# Editing a nanobody against an archaeal MarR family regulator

The target, a MarR family transcriptional regulator from Archaea: MRISKEKKDKISEQILAYLYSINPKPAFTAHIAREIARDEEFVKKLLMKLKKKGLVTQIKKNPQGIDYSRRIRWKLSSQAYKIYKQNQ

The starting nanobody: QVQLQESGGGLVQAGGSLRLSCAGSGRNLEPIMWAWFRQAPGKEREFVSSILEIFKLTVYRDSVKGRFTIARDNAANAVYLQMNSLKPEDTAVYYCAAGENLGRYDYWGQGTQVTVSS

In silico complex, binder last:
Amino acid sequence: MRISKEKKDKISEQILAYLYSINPKPAFTAHIAREIARDEEFVKKLLMKLKKKGLVTQIKKNPQGIDYSRRIRWKLSSQAYKIYKQNQ
Amino acid sequence: QVQLQESGGGLVQAGGSLRLSCAGSGRNLEPIMWAWFRQAPGKEREFVSSILEIFKLTVYRDSVKGRFTIARDNAANAVYLQMNSLKPEDTAVYYCAAGENLGRYDYWGQGTQVTVSS
Repeated sequence: MRISKEKKDKISEQILAYLYSINPKPAFTAHIAREIARDEEFVKKLLMKLKKKGLVTQIKKNPQGIDYSRRIRWKLSSQAYKIYKQNQ
Repeated sequence: QVQLQESGGGLVQAGGSLRLSCAGSGRNLEPIMWAWFRQAPGKEREFVSSILEIFKLTVYRDSVKGRFTIARDNAANAVYLQMNSLKPEDTAVYYCAAGENLGRYDYWGQGTQVTVSS
């Protein structure tokens, strides 16, 4: 299945708008996915791309005693937040 | 491999208007941010305006806010700078830039001269 670039961009906008609305609180991938009614694995893939582009920051929990189950939290990067705030 | 080309520069009287265009060419050009910079003779290059691809969010240098408008045309893979109420201090070579990561501009054009006479 191929999702168009335009549709991926619109979903990414929903992610970023949500993270802006709750800033400075970070959100878990699952919470973001529920808020925008999208698949969690798909949202995680988009968040990774947004992180690579410098738009979001990943906040990892301390993995004390947890094998692979790190729960990743996300927030806007400082630069992205400033840009969004300036456009209010 | 990736090329940015500015156009639309020229000579204009103070109070006049110009519209700059920047077209991107090349493979896999997927910038998240487009920007205009300018450099007057003997001065450092300075930021003019930018547009973030997501949400079309814009930033302007204070001295041009309200006079300049940046706009994005995704279909044409182009960005524009509408410059109104031009002043002699706007005289500079204007550069188009694009970046694939926030805070960095990976691609630059050759520049287009804008001259505002009094």

The site is mostly helical. Target Leu16, Leu55, Ile83 and Tyr84 offer hydrophobic surface, bordered by acidic Asp9 and Glu13 and basic Lys5, Lys52 and Lys53. Residues are numbered sequentially along each chain, not by an antibody scheme.

All structures here are modeled, and every binding outcome is a prediction drawn from them, not a measurement. Each round edits the incumbent, the best design so far, and is compared with it.

## Round 1

Changing Ile32 to Glu in CDR1 and Leu57 to Tyr in CDR2 leaves predicted affinity about level. Glu32 replaces a nonpolar contact with target Lys53 by a salt bridge, while Tyr57 adds a hydrogen bond to target Gln88. Binder Leu52, Ile54 and Val59 lose contacts, however, which may cancel those gains. Neither edit is kept.

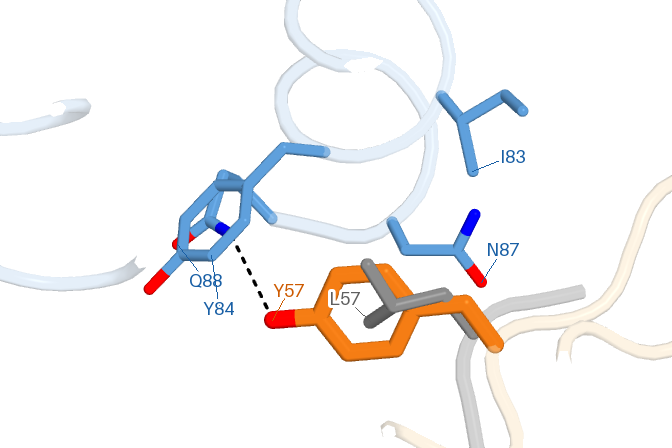
Leu57 to Tyr beside target Ile83, Tyr84, Asn87 and Gln88, with the old side chain gray, the new one orange and target residues blue. Throughout, dashed lines are the polar contacts of just the one model drawn; the description keeps to bonds found in a majority of the models.

## Round 2

With Leu102 to Tyr in CDR3, predicted affinity falls. The leucine makes a backbone hydrogen bond with target Lys53 and nestles among target Gly54, Leu55, Gln79, Ala80 and Ile83. The variant cannot be placed reliably, perhaps because the ring is too bulky for this space. Leu102 stays.

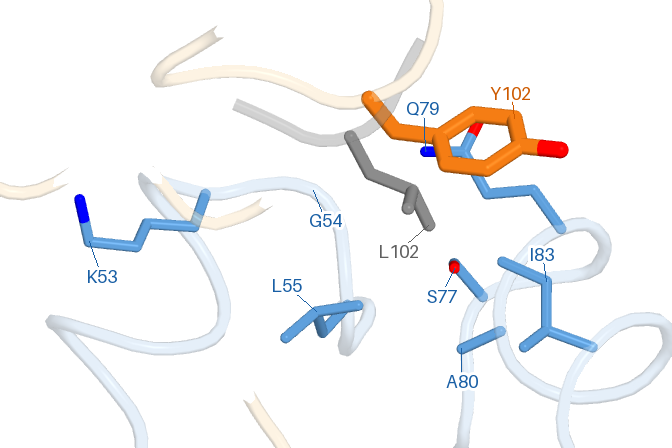
Leu102 to Tyr among target Lys53, Gly54, Leu55, Gln79, Ala80 and Ile83.

## Round 3

Phe55 to Asn in CDR2, paired with Glu100 to Trp in CDR3, is disfavored by the calculation. Phe55 lies against target Glu13, Leu16 and Tyr84, whereas Glu100 only grazes target Lys53. The variant's binding mode is uncertain. Losing the phenylalanine's broad surface is a plausible cause, but either edit could be responsible, and both are dropped.

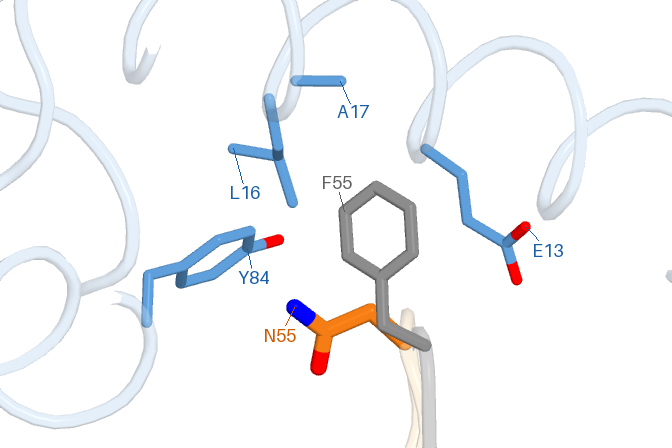
Phe55 to Asn, laid onto the earlier design's pose, near target Glu13, Leu16, Ala17 and Tyr84.

## Round 4

Predicted affinity rises when CDR3's Asn101 changes to Thr. Both side chains brush target Lys52 and Lys53, and threonine also skims target Gly54, while binder Ile54 loses touch with target Asp9. These small shifts do not explain the gain. Thr101 joins the incumbent.

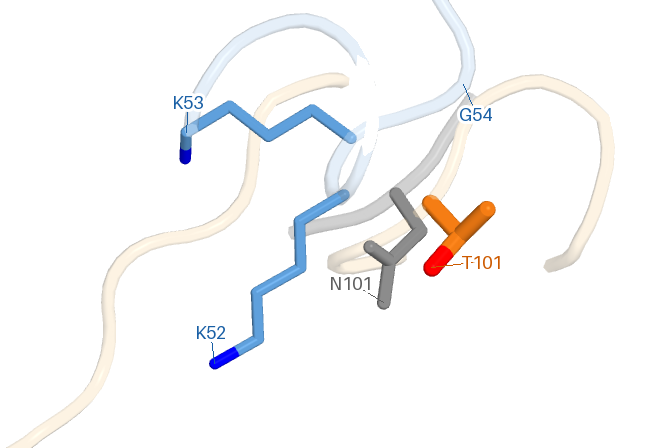
Asn101 to Thr beside target Lys52, Lys53 and Gly54.

## Round 5

Two CDR2 edits, Ile54 to Asp and Thr58 to Gln, make predicted affinity fall sharply. In the incumbent, Ile54 rests against target Glu13 and Leu16, and the Thr58 backbone hydrogen-bonds to target Asn87. No dependable model emerges. Aspartate would bring negative charge to a partly greasy, partly acidic patch, though Gln58 may contribute too. Both are discarded.

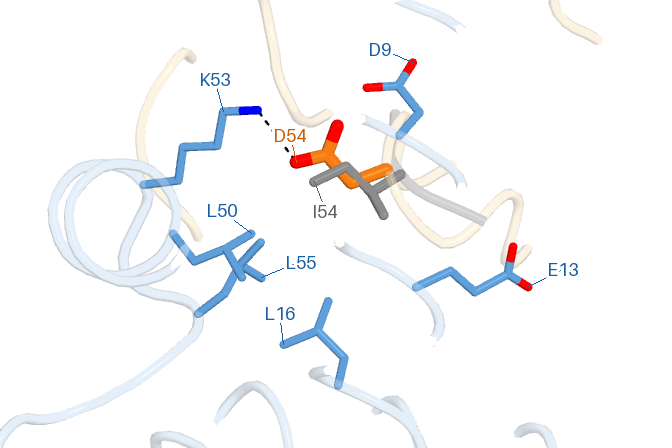
Ile54 to Asp near target Asp9, Glu13, Leu16 and Leu55.

## Round 6

Ile54 to Leu, alone, is favored by the calculation. Leucine keeps the contacts with target Glu13 and Leu16 and also reaches target Asp9. It is the same size as isoleucine but branches farther from the backbone, which probably fits this surface better. The edit is carried forward.

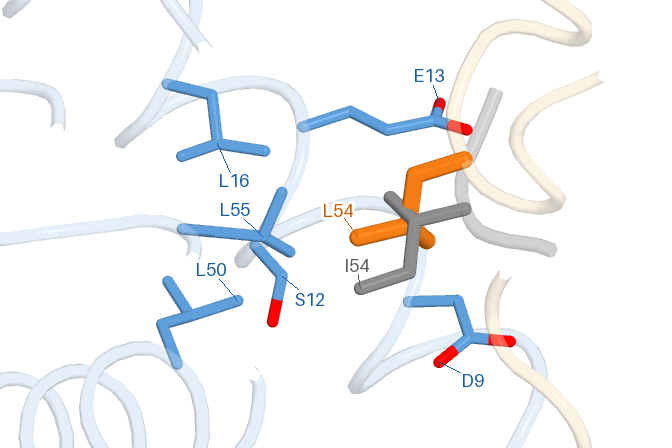
Ile54 to Leu against target Asp9, Glu13 and Leu16.

## Round 7

After Glu30 to Asp in CDR1 and Leu57 to Pro in CDR2, predicted affinity rises. Glu30 simply leans on target Lys5, but Asp30 forms salt bridges with target Lys5 and Lys53, plus a backbone hydrogen bond to the latter. Pro57 retains leucine's contacts with target Ile83, Tyr84 and Asn87 and may stiffen the loop.

Nearby, binder Leu54 gains a backbone hydrogen bond to target Tyr84, binder Phe55 reaches target Ala17, and binder Thr101 bonds to the backbone of target Lys52. The credit cannot be divided, and both edits are kept.

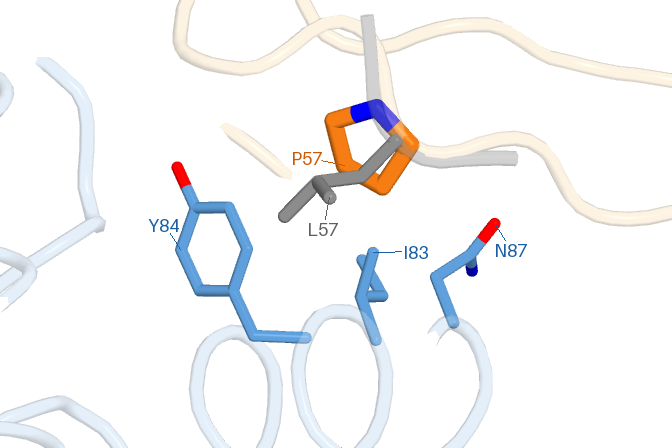
Leu57 to Pro against target Ile83, Tyr84 and Asn87.

## Round 8

Leu54 to Asn in CDR2 brings a large fall in predicted affinity. Asparagine hydrogen-bonds to target Asp9 but gives up target Glu13 and Leu16 and the backbone bond to target Tyr84. Binder Phe55 also loses its backbone bond to target Glu13. The new polar contact apparently cannot replace leucine's hydrophobic fit, so Leu54 remains.

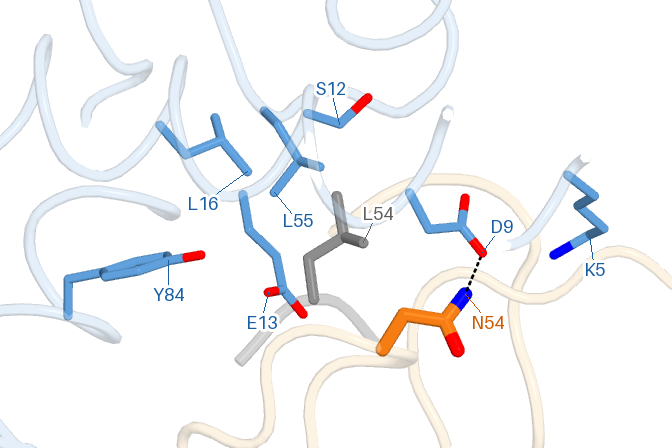
Leu54 to Asn near target Asp9, Glu13, Leu16 and Tyr84.

## Round 9

Combining Asp30 to Gly in CDR1 with Thr58 to Trp in CDR2 is strongly disfavored by the calculation. Glycine removes the charge that pairs with target Lys5 and Lys53, and tryptophan adds bulk where the binder backbone meets target Asn87. With no trustworthy structure, the cause stays open. The incumbent stands.

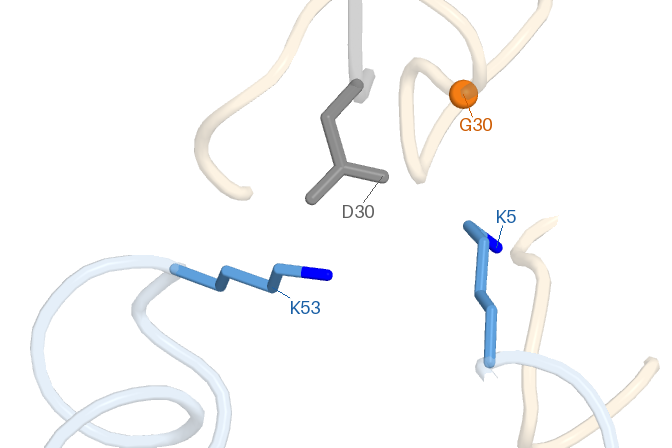
Asp30 to Gly beside target Lys5 and Lys53.

## Round 10

Phe55 to Arg in CDR2 leaves predicted affinity essentially unchanged. Arginine preserves the backbone bond to target Glu13 and the contacts with target Glu13, Ala17 and Tyr84, although binder Thr101 loses its hydrogen bond. A long chain with a flat tip seems able to substitute for the ring. Phe55 is retained.

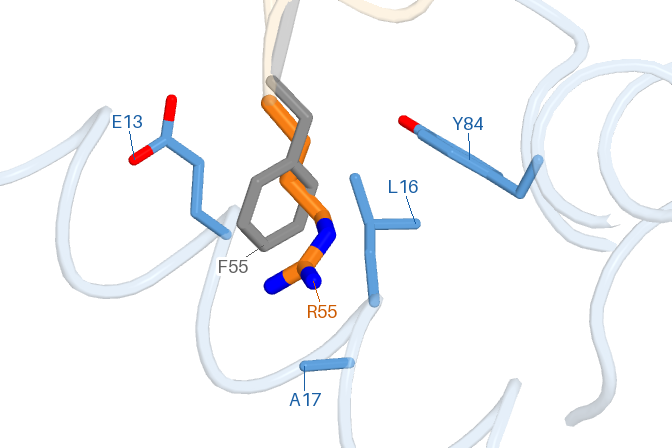
Phe55 to Arg alongside target Glu13, Ala17 and Tyr84.

## Round 11

The calculation is indifferent to Leu102 to Val in CDR3. Valine keeps the backbone bond with target Lys53 and still meets target Gly54, Leu55 and Gln79, but falls short of target Ala80 and Ile83. Together with round 2, this suggests that the position accepts shrinking more readily than enlargement. The incumbent keeps leucine.

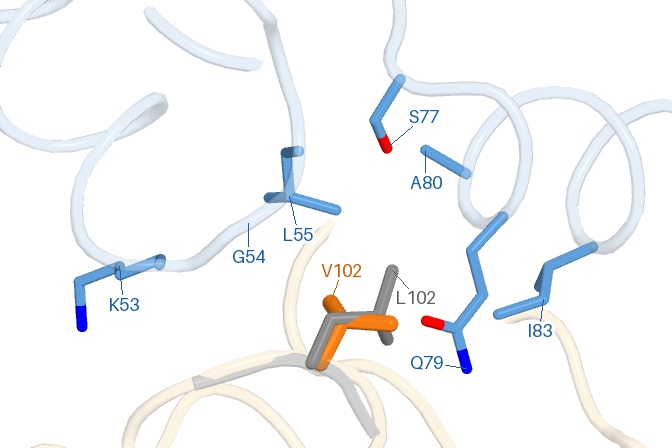
Leu102 to Val among target Lys53, Gly54, Leu55, Gln79, Ala80 and Ile83.

## Round 12

Predicted affinity rises with Leu29 to Asp and Ile32 to Val, both in CDR1. Position 29 has no lasting target contact before or after, and valine touches target Lys53 and Leu55 just as isoleucine does. Binder Leu52 shifts from target Leu55 to Ile83, while binder Asp30 and Glu53 come near the like-charged target Asp9. The contacts offer no clear reason for the gain. Both edits enter the incumbent.

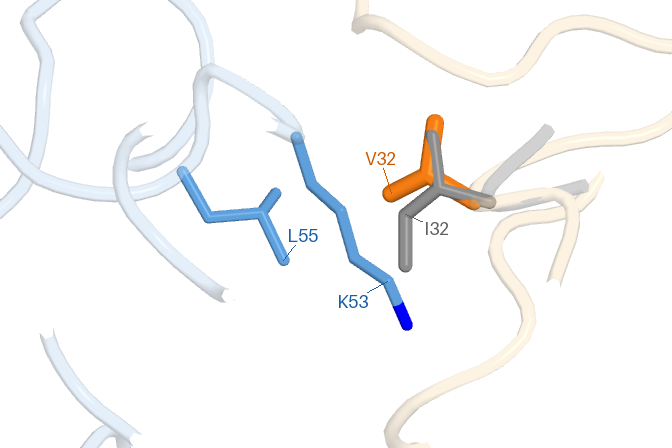
Ile32 to Val against target Lys53 and Leu55.

## Round 13

When Arg27 changes to Tyr in CDR1 and Leu52 to Phe in CDR2, predicted affinity falls. Position 27 stays clear of the target, and Phe52 meets target Ile83 as leucine does. Binder Glu53 gains salt bridges to target Lys5 and Lys53, but binder Asp30 loses its bridge to the latter and binder Val59 leaves target Ile83. The ring may crowd its neighbors, though its effect is not isolated. Neither edit survives.

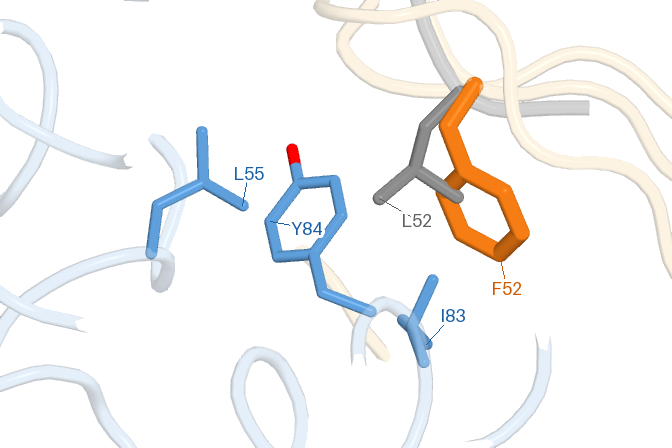
Leu52 to Phe near target Leu55, Ile83 and Tyr84.

## Round 14

Asp30 to Gly, this time alone, makes little difference to predicted affinity. Salt bridges to target Lys5, Lys49 and Lys53 disappear, but so does the unfavorable closeness to target Asp9, and binder Glu53 now pairs with target Lys5. These effects may balance. The result points to Trp58 as the likelier problem in round 9, although the incumbent has changed since. Asp30 stays.

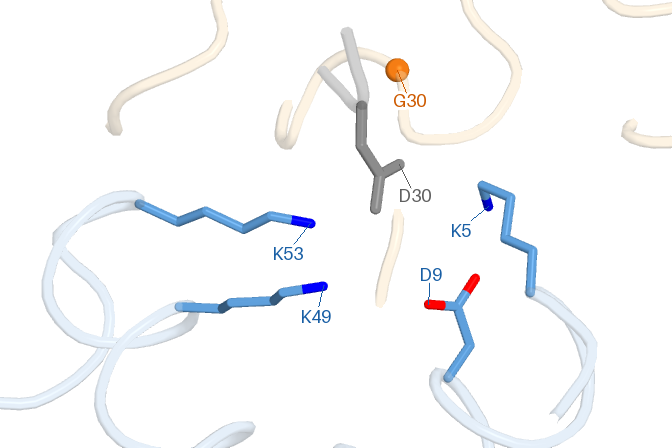
Asp30 to Gly near target Lys5, Asp9, Lys49 and Lys53.

## Round 15

With Phe55 to Tyr in CDR2 and Glu100 to Asp in CDR3, predicted affinity holds steady. Tyrosine keeps the ring's contacts and adds a hydrogen bond to the backbone of target Glu13. Either acid at position 100 only brushes target Lys52 and Lys53. The extra bond brings no evident advantage, and the incumbent is unchanged.

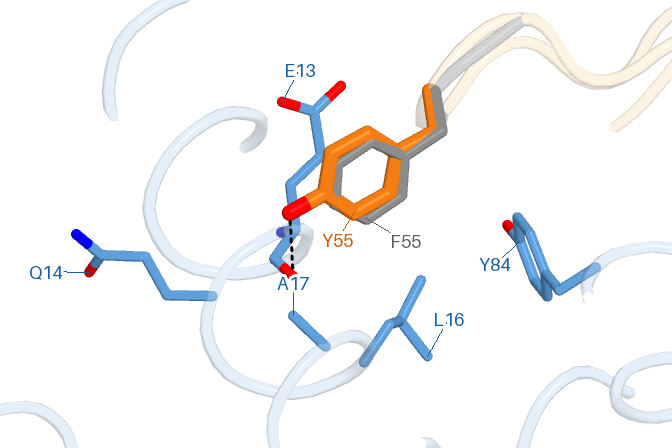
Phe55 to Tyr beside target Glu13, Ala17 and Tyr84.

## Round 16

Leu52 to Arg and Thr58 to Arg, both in CDR2, send predicted affinity steeply down. They put long, charged side chains where the binder meets target Ile83 and Asn87, and the complex cannot be modeled with confidence. Charge probably suits the hydrophobic Ile83 contact poorly, but either arginine could be at fault. Both are rejected.

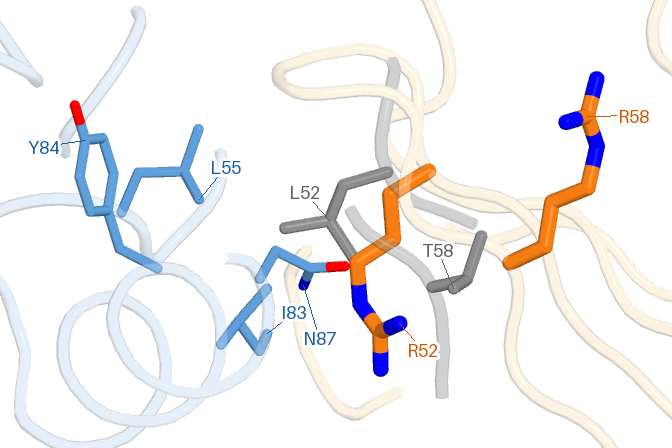
Leu52 to Arg and Thr58 to Arg near target Leu55, Ile83, Tyr84 and Asn87.

## Round 17

Phe55 to Ile with Val59 to Gly, again in CDR2, is heavily disfavored by the calculation. Ile55 leaves target Glu13 and Ala17 for target Leu55 and Ile83, and Gly59 loses valine's contact with target Ile83. Binder Leu54 parts from target Leu16, and both it and binder Pro57 lose their hold on target Tyr84. The loop appears to settle differently, through either edit or both. Neither is kept.

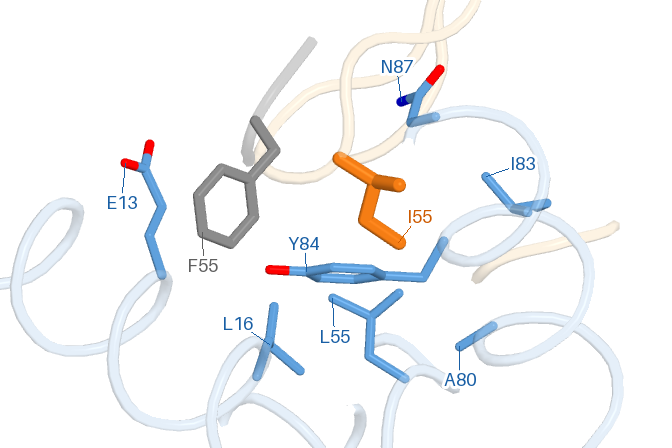
Phe55 to Ile among target Glu13, Leu16, Leu55, Ile83 and Tyr84.

## What this target wants from a binder

The best design is the incumbent from round 12: QVQLQESGGGLVQAGGSLRLSCAGSGRNDDPVMWAWFRQAPGKEREFVSSILELFKPTVYRDSVKGRFTIARDNAANAVYLQMNSLKPEDTAVYYCAAGETLGRYDYWGQGTQVTVSS

It carries Asp29, Asp30, Val32, Leu54, Pro57 and Thr101. Its interface is modeled with confidence, and its predicted affinity is far above the starting design's.

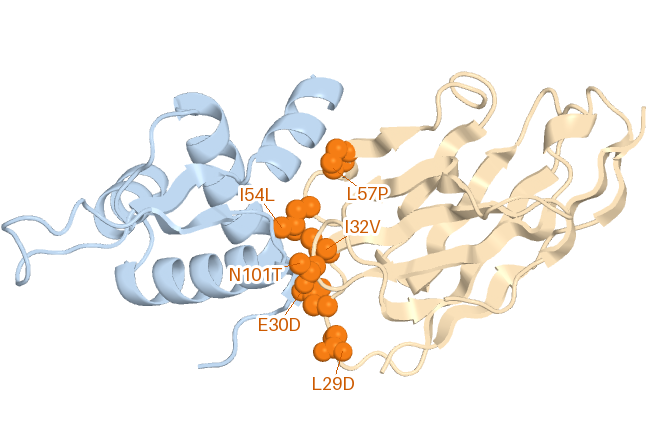
The final complex, with the target pale blue, the binder pale orange and side chains that differ from the start as orange spheres.

The predictions favor a close, largely hydrophobic fit from CDR2. Binder position 54 does best with leucine against target Asp9, Glu13 and Leu16. Position 55 appears to need a long or aromatic side chain spanning target Glu13, Ala17 and Tyr84, with Phe, Arg and Tyr performing similarly. Binder Leu52, Pro57 and Val59 cover target Ile83, while the Thr58 backbone bonds to target Asn87.

In CDR3, the calculation prefers threonine to asparagine at 101 and a modest aliphatic residue at 102, whose backbone bonds with target Lys53. In CDR1, Val32 rests on target Lys53 and Leu55. Binder Asp30 complements the target's lysines but appears dispensable.

The clearest things to avoid, by these predictions, are a small polar residue at 54 and tyrosine at 102. Replacing Thr58 or Leu52, shortening position 55 and removing the Val59 side chain also look risky, though these were tried only in pairs. An added hydrogen bond or salt bridge is not enough to raise predicted affinity when the surrounding fit loosens.